Side chain replacements in a nanobody against a Geomicrobium protein

The target was a DUF2642 domain-containing protein from an unclassified Geomicrobium, and the sequence used may be just one domain of it. The site lay along a helix near its N terminus and the neighboring strands and loops.

Target sequence: MTINVNNINSTSLYQLLASLINENVQITTQFGIVIGAVLEVNSDYVVIQETDGALAFVRFTKIEVITDVIE

Starting nanobody: QVQLVESGGGLVQAGGSLRLSCAASGFTDLILSMGWYRQAPGKEREFVAAIKWFTGRTYYADSVKGRFTISRDNAKNTVYLQMNSLKPEDTAVYYCAVGVGPGVLRESDYDYWGQGTQVTVSS

A model of the two together, with the target as the first chain:
Amino acid sequence: MTINVNNINSTSLYQLLASLINENVQITTQFGIVIGAVLEVNSDYVVIQETDGALAFVRFTKIEVITDVIE
Amino acid sequence: QVQLVESGGGLVQAGGSLRLSCAASGFTDLILSMGWYRQAPGKEREFVAAIKWFTGRTYYADSVKGRFTISRDNAKNTVYLQMNSLKPEDTAVYYCAVGVGPGVLRESDYDYWGQGTQVTVSS
């Protein structure tokens, strides 16, 4: 499933990401795509653990699209 | 205005099938989960099945596993419950429930509830 972040409010974005903890997602940002597991959700950013183990810190304001990963 | 409209209930003989539907409308928050609960006369309301809306992960009560299937239509904000191999003990009012928070497993995770649809399974 794909969610355009411009179509939801900030509370819904937080709750969506919180519901995805330990799930693999694709996050499209203004600077590119981040793929990995949702590790932690804070008030204004999310932490994604990429497949190589690196951590990506993504501010909510930079997120454009969230997509579940086809597995 | 939030509305949950259940349909598809009725009378069916044991071994038969029914398909319940629940259409959600008027939500301003993102729907994060939908589920089905049921209540027989004189009993507490019990969990039947749930689906996480974004991932499609499904959850079932042990009593219905292998007989009931929950599914979704994201475009219509509609959840379905396919009930096969129905038994008299499945007789109950079936309630649709919607959650807008991250949980899926607890009755308290559901913020909105339908009016219910009667399912009666005769022997």

Residues are numbered sequentially along each chain, not by an antibody scheme. All structures and changes in binding described here were predicted, not measured.

In the starting model, the nanobody's CDR1 set L30 against target I3 and L16, and L32 against Q15 and L16. In CDR2, W53 met target M1, F54 lay among M1, T2, I3, L16, L20, I66, T67 and D68, and T55 and R57 touched E23. P102 in CDR3 rested on target A18 and S19. A script made each candidate from the current lead, initially this design.

The first candidate changed L to D at position 30 and P to N at position 102. The predicted effect on binding was strongly unfavorable. No reliable bound arrangement emerged, so the new contacts are unknown. Putting a charge where leucine had met the target's nonpolar I3 and L16 could be costly, though losing the proline may also have mattered.

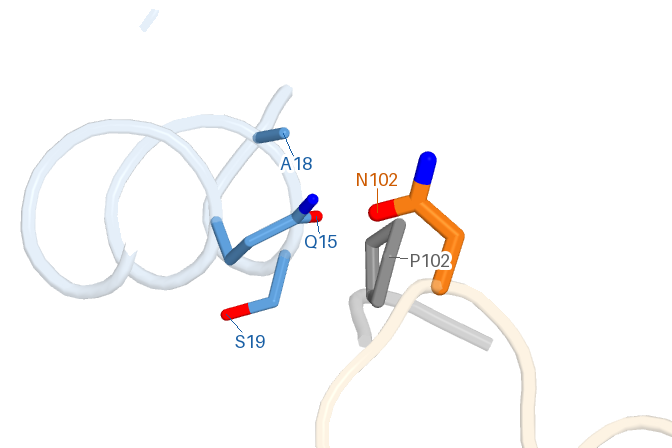
P to N at position 102, overlaid on the lead's pose near target Q15, A18 and S19, with the old side chain gray, the new one orange and target residues blue. Here and below, any dashes link polar atoms that lie close in one sampled model; the text follows the consensus of the predictions, so the two can differ.

Next came T to V at position 28 and D to V at position 29. Our model suggested that these replacements hindered recognition of the target. Position 28 made no consistent contact in either form. D29 had grazed target N9 and S12, while valine grazed only S12 and offered no polar group to either.

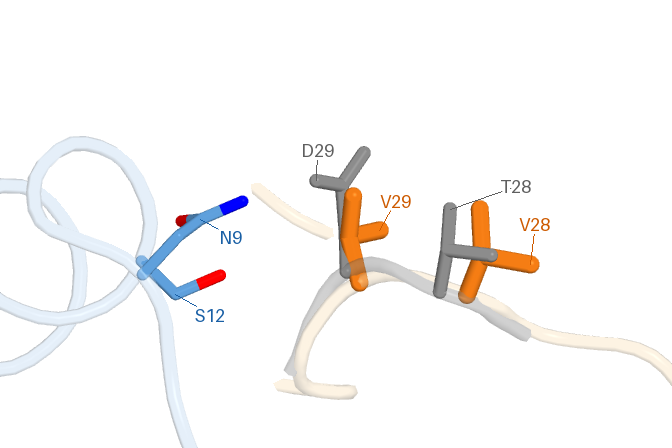
T to V at position 28 and D to V at position 29, with target N9 and S12.

With V to H at position 100 and P to Q at position 102, the modelled interface was plausibly less stable. Histidine brushed target Q15 as valine had, and glutamine took over proline's contact with A18 and S19. The contacts do not explain the decline, although removing proline may have loosened CDR3.

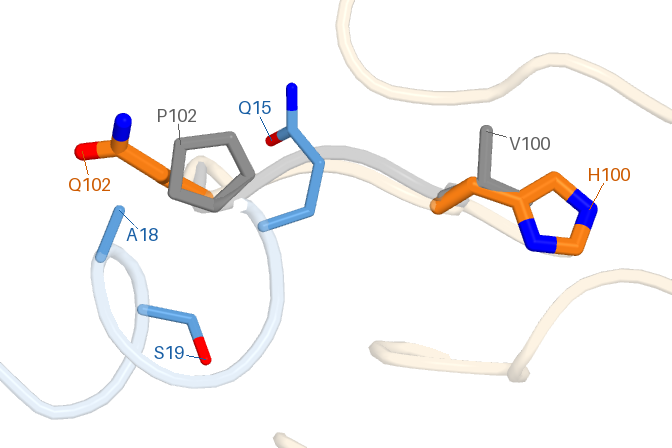
V to H at position 100 and P to Q at position 102, with target Q15, A18 and S19.

Changing L to S at position 30 and G to F at position 101 gave a far looser predicted grip. The model could not place this nanobody with confidence. Serine is probably too small and polar to cover target I3 and L16, and phenylalanine added a bulky ring where glycine had only skimmed Q15.

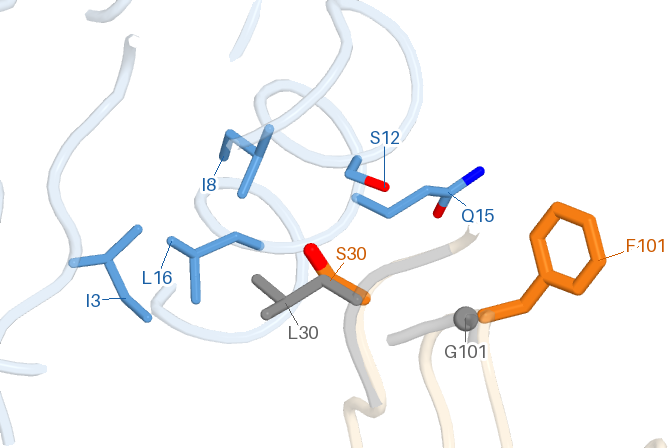
L to S at position 30 and G to F at position 101, overlaid on the lead's pose near target I3, I8, S12, Q15 and L16.

Relative to the current lead, D to S at position 29 and L to F at position 32 greatly weakened the predicted association. The binding geometry became uncertain. D29 had been peripheral, whereas L32 lay directly on target Q15 and L16, so a rigid ring crowding the helix is one possible cause.

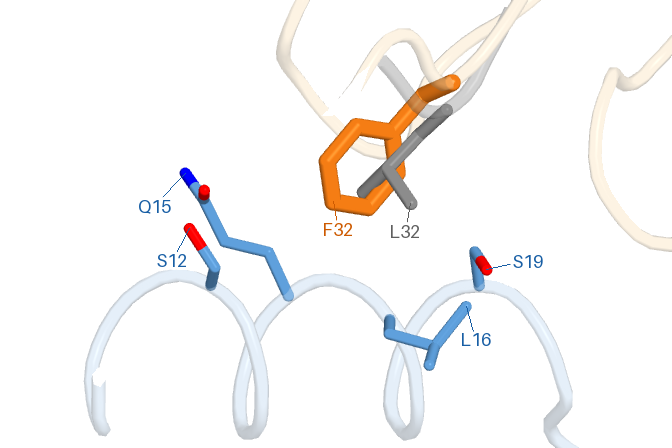
L to F at position 32, with target S12, Q15, L16 and S19.

Another candidate combined L to Y at position 32 with F to L at position 54. The computed result was very unfavorable, and no dependable complex was found. Tyrosine again brought a ring to the helix, while leucine offered less surface than F54 to the hydrophobic patch around target I3, L16, L20 and I66.

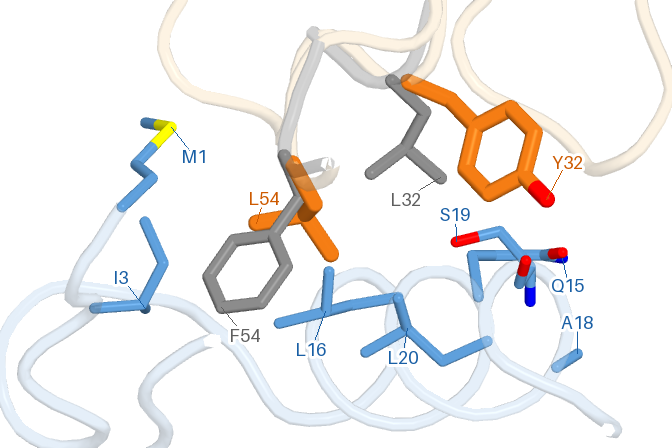
L to Y at position 32 and F to L at position 54, overlaid on the lead's pose near target M1, I3, Q15, L16, A18, S19 and L20.

F to L at position 54 was then paired with G to D at position 101. The model suggested that this severely hindered recognition, leaving the nanobody without a clear placement. Besides losing its ring at 54, it gave up glycine's backbone freedom and gained a charge near target Q15.

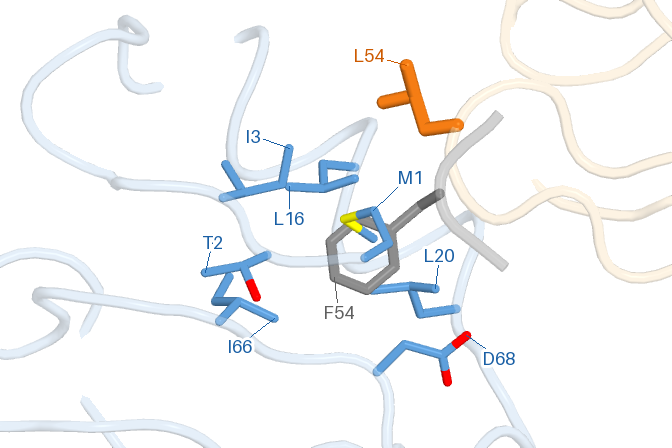
F to L at position 54, with target M1, T2, I3, L16, L20, I66 and D68.

After F to L at position 54 with P to A at position 102, the predicted interface was plausibly much less stable. Again there was no trustworthy structure to inspect. Leucine at 54 had now fared badly with three different partners, which suggested that it filled the hydrophobic patch poorly, though it was never tested alone.

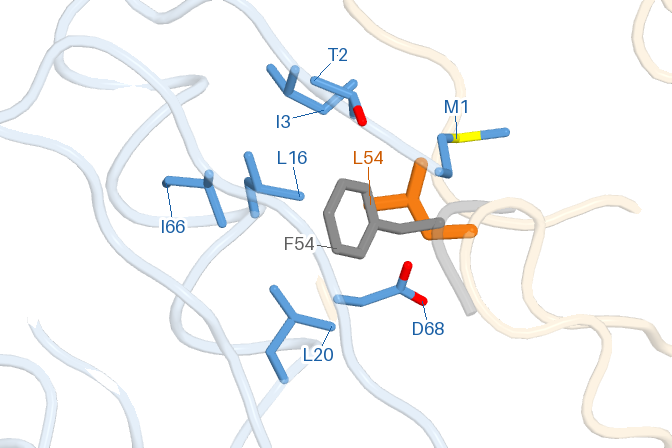
F to L at position 54 in this candidate, among target M1, T2, I3, L16, L20, I66 and D68.

The variant with T to S at position 55 and V to R at position 100 had a much looser predicted grip. Its position on the target was unresolved. Serine removed a methyl group beside target E23, and arginine put a long, charged chain where valine had grazed Q15. Those modest original contacts do not readily explain so large a drop.

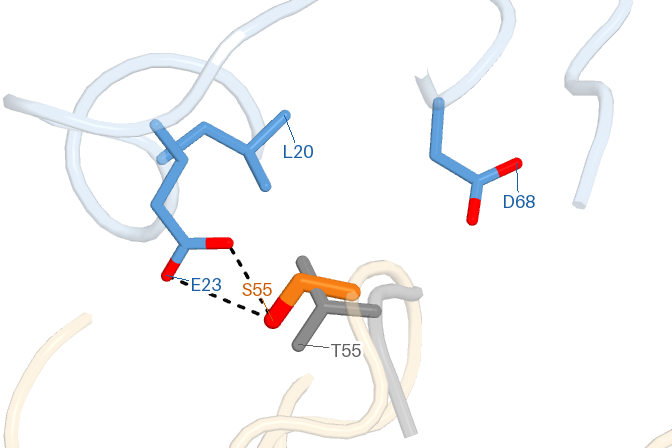
T to S at position 55, with target L20, E23 and D68.

Compared with the current lead, L to F at position 32 and P to W at position 102 sharply weakened the modelled association. No convincing binding mode remained. Both replacements enlarged residues already resting on the target helix, at Q15 and L16 and at A18 and S19, so crowding seems plausible.

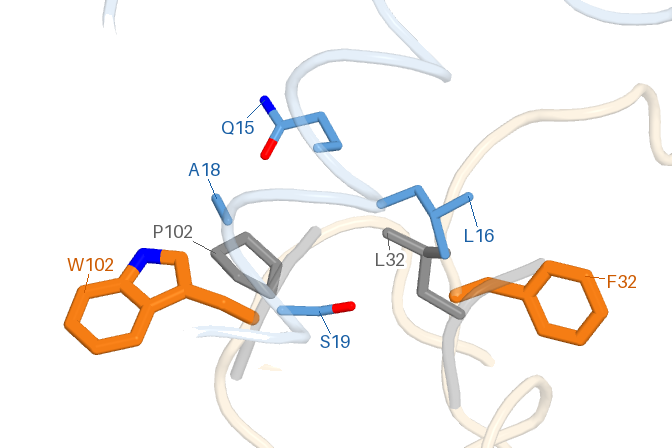
L to F at position 32 and P to W at position 102, overlaid on the lead's pose near target Q15, L16, A18 and S19.

For D to E at position 29 and F to M at position 54, the prediction was unfavorable. Glutamate lost aspartate's light touch on target N9 and S12. Methionine kept most of phenylalanine's neighbors but no longer reached T2 or I66. Its flexible chain may follow this patch better than branched leucine, yet less fully than a phenyl ring.

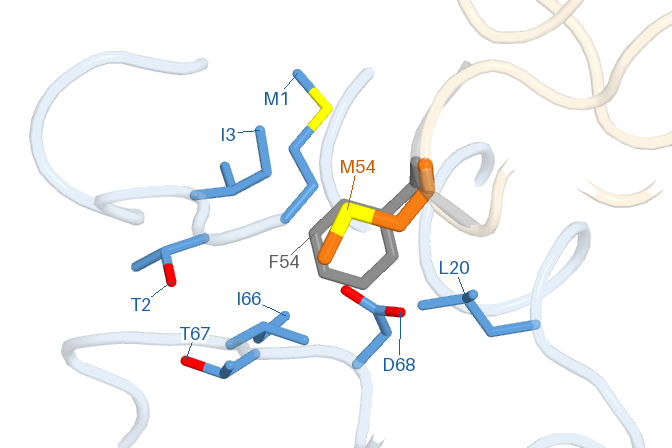
F to M at position 54, with target M1, T2, I3, L20, I66, T67 and D68.

Then came T to Y at position 28 and F to A at position 54, which the model suggested greatly hindered recognition. It found no credible docked structure. T28 had made no lasting contact, so the likelier cause was alanine leaving target I3, L16, L20 and I66 largely uncovered.

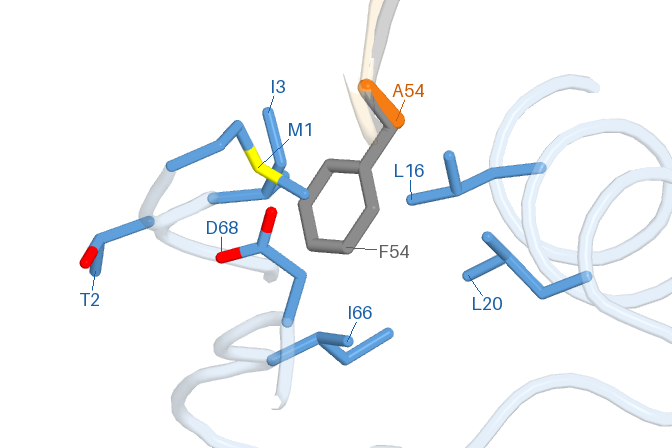
F to A at position 54, with target M1, T2, I3, L16, L20, I66 and D68.

With D to N at position 29 and T to L at position 55, the modelled interface was plausibly more stable. Asparagine formed a hydrogen bond to target N9, which aspartate had only grazed. Its amide can donate as well as accept such bonds. Leucine kept threonine's contact with E23 and also reached L20, extending the nonpolar packing, while F54 lost touch with T2. Either replacement could have driven the gain, and both were carried forward in the new lead.

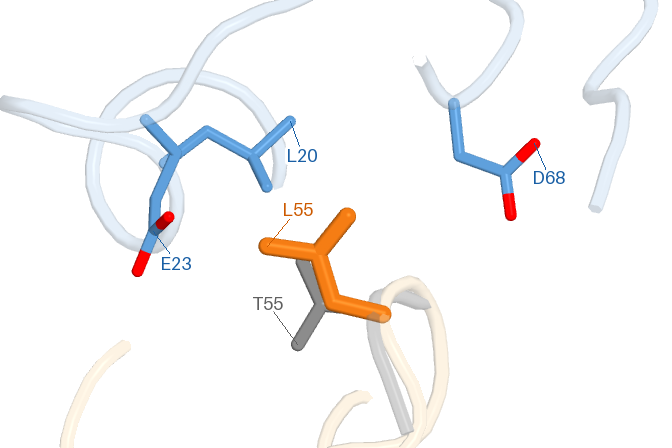
T to L at position 55, with target L20, E23 and D68.

From that lead, L to Y at position 30 and W to R at position 53 gave a far looser predicted grip. The complex could not be modelled reliably. L30 had been lying against target I3 and L16, with its backbone hydrogen bonded to S12, and tyrosine may have been too large there. Arginine meanwhile brought a charge to a position facing the nonpolar side chain of M1.

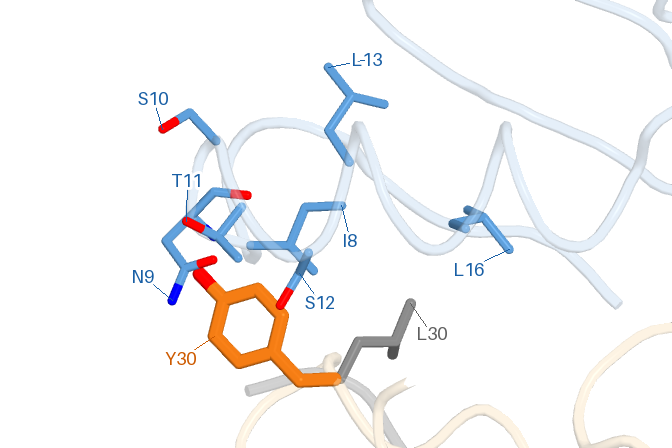
L to Y at position 30, overlaid on the lead's pose near target I8, N9, S10, T11, S12, L13 and L16.

Relative to the current lead, W to V at position 53 and L to K at position 55 strengthened the predicted association. Valine still touched target M1, so that contact did not need a large ring. Lysine kept leucine's packing on L20 and traded E23 for D68, forming a salt bridge there and hydrogen bonds to the backbone of N24 and V69. A hydrocarbon stem with a charged tip seems well suited to this border between nonpolar and acidic surface, although its effect was not separated from valine's. Both replacements joined N29 in the new lead.

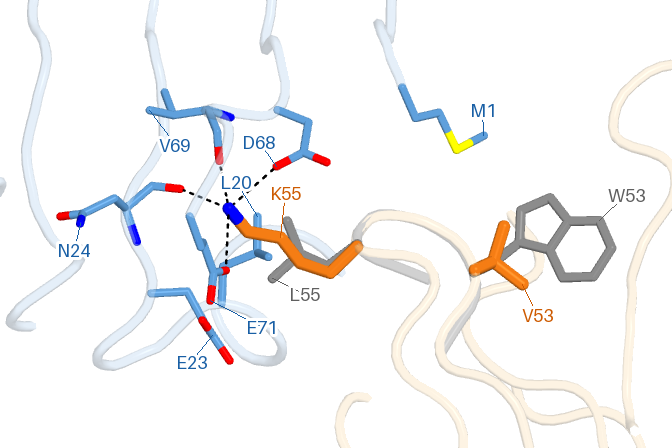
W to V at position 53 and L to K at position 55, with target M1, L20, E23, N24, D68, V69 and E71.

Changing R to F at position 57 and V to L at position 100 was computed to be unfavorable. Phenylalanine lay against target E23 but could not replace arginine's salt bridge to it. Leucine only brushed Q15, like valine before it, so the lost charge pair is the more apparent explanation.

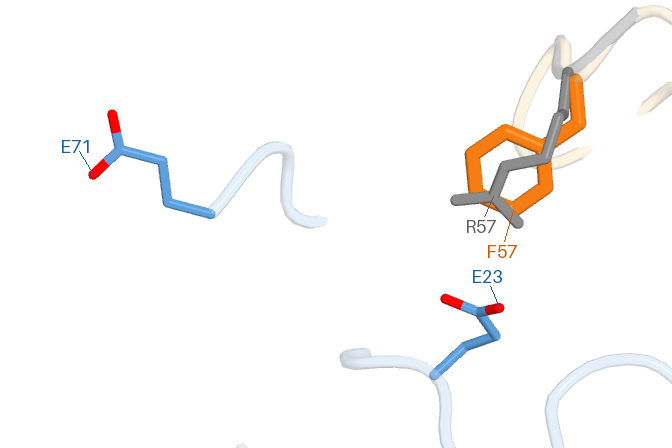
R to F at position 57, with target E23 and E71.

Our model suggested that L to V at position 30 and F to W at position 54 strongly hindered recognition. Valine touched target I3, I8 and S12 but lost L16 and the backbone hydrogen bond to S12, and N29 lost its bond to N9. Tryptophan kept all of phenylalanine's neighbors and added T2, while K55 gained contact with E23 and a backbone hydrogen bond to D68. Those additions did not compensate, perhaps because the shorter valine or the larger ring unseated CDR1.

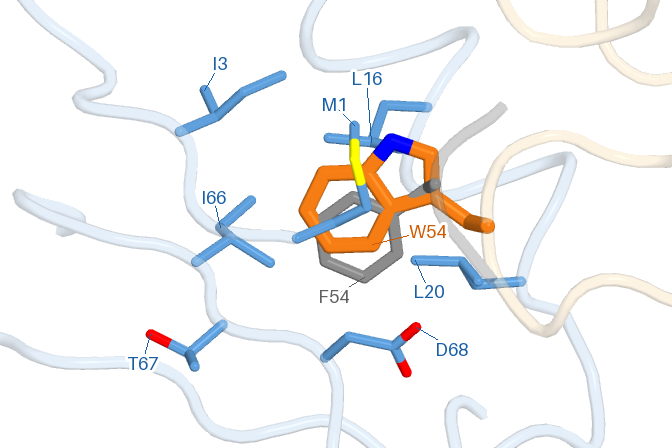
F to W at position 54, with target M1, I3, L16, L20, I66, T67 and D68.

The best design overall therefore carried D to N at position 29, W to V at position 53 and T to K at position 55, the last by way of leucine. Its predicted binding was far better than the start's, and its interface was modelled with confidence.

Final nanobody: QVQLVESGGGLVQAGGSLRLSCAASGFTNLILSMGWYRQAPGKEREFVAAIKVFKGRTYYADSVKGRFTISRDNAKNTVYLQMNSLKPEDTAVYYCAVGVGPGVLRESDYDYWGQGTQVTVSS

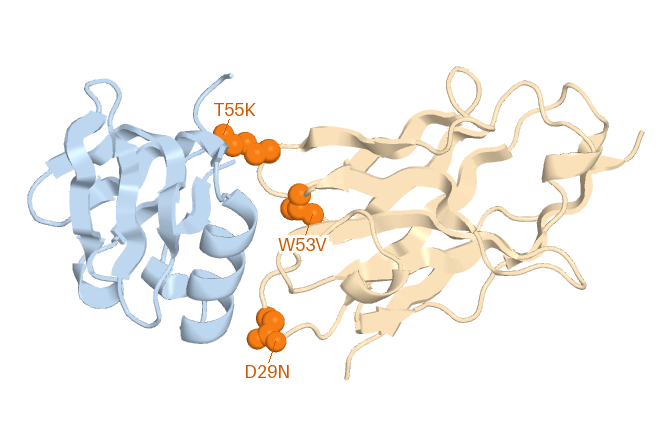
The final complex, with the target pale blue, the nanobody pale orange and side chains that differ from the start as orange spheres.

For this target, the predictions favor a hydrophobic center, with the binder's F54 covering target I3, L16, L20 and I66, and its L30 and L32 lying against the helix at L16. Binder P102 fits against A18 and S19, and a small nonpolar side chain at 53 appears sufficient for M1. Around that center they favor matched polar groups: N29 for target N9, K55 for D68 and the nearby backbone, and R57 for E23. The binder's K52, never varied, also hydrogen bonds to the backbone of S19.

The predictions argue against shrinking or enlarging F54, exchanging L30 for something polar, shorter or aromatic, putting rings at 32, or removing the charge at 57. No candidate that altered binder positions 100 to 102 improved on its lead. Since all replacements came in pairs, these preferences are inferences, best supported where several candidates agreed.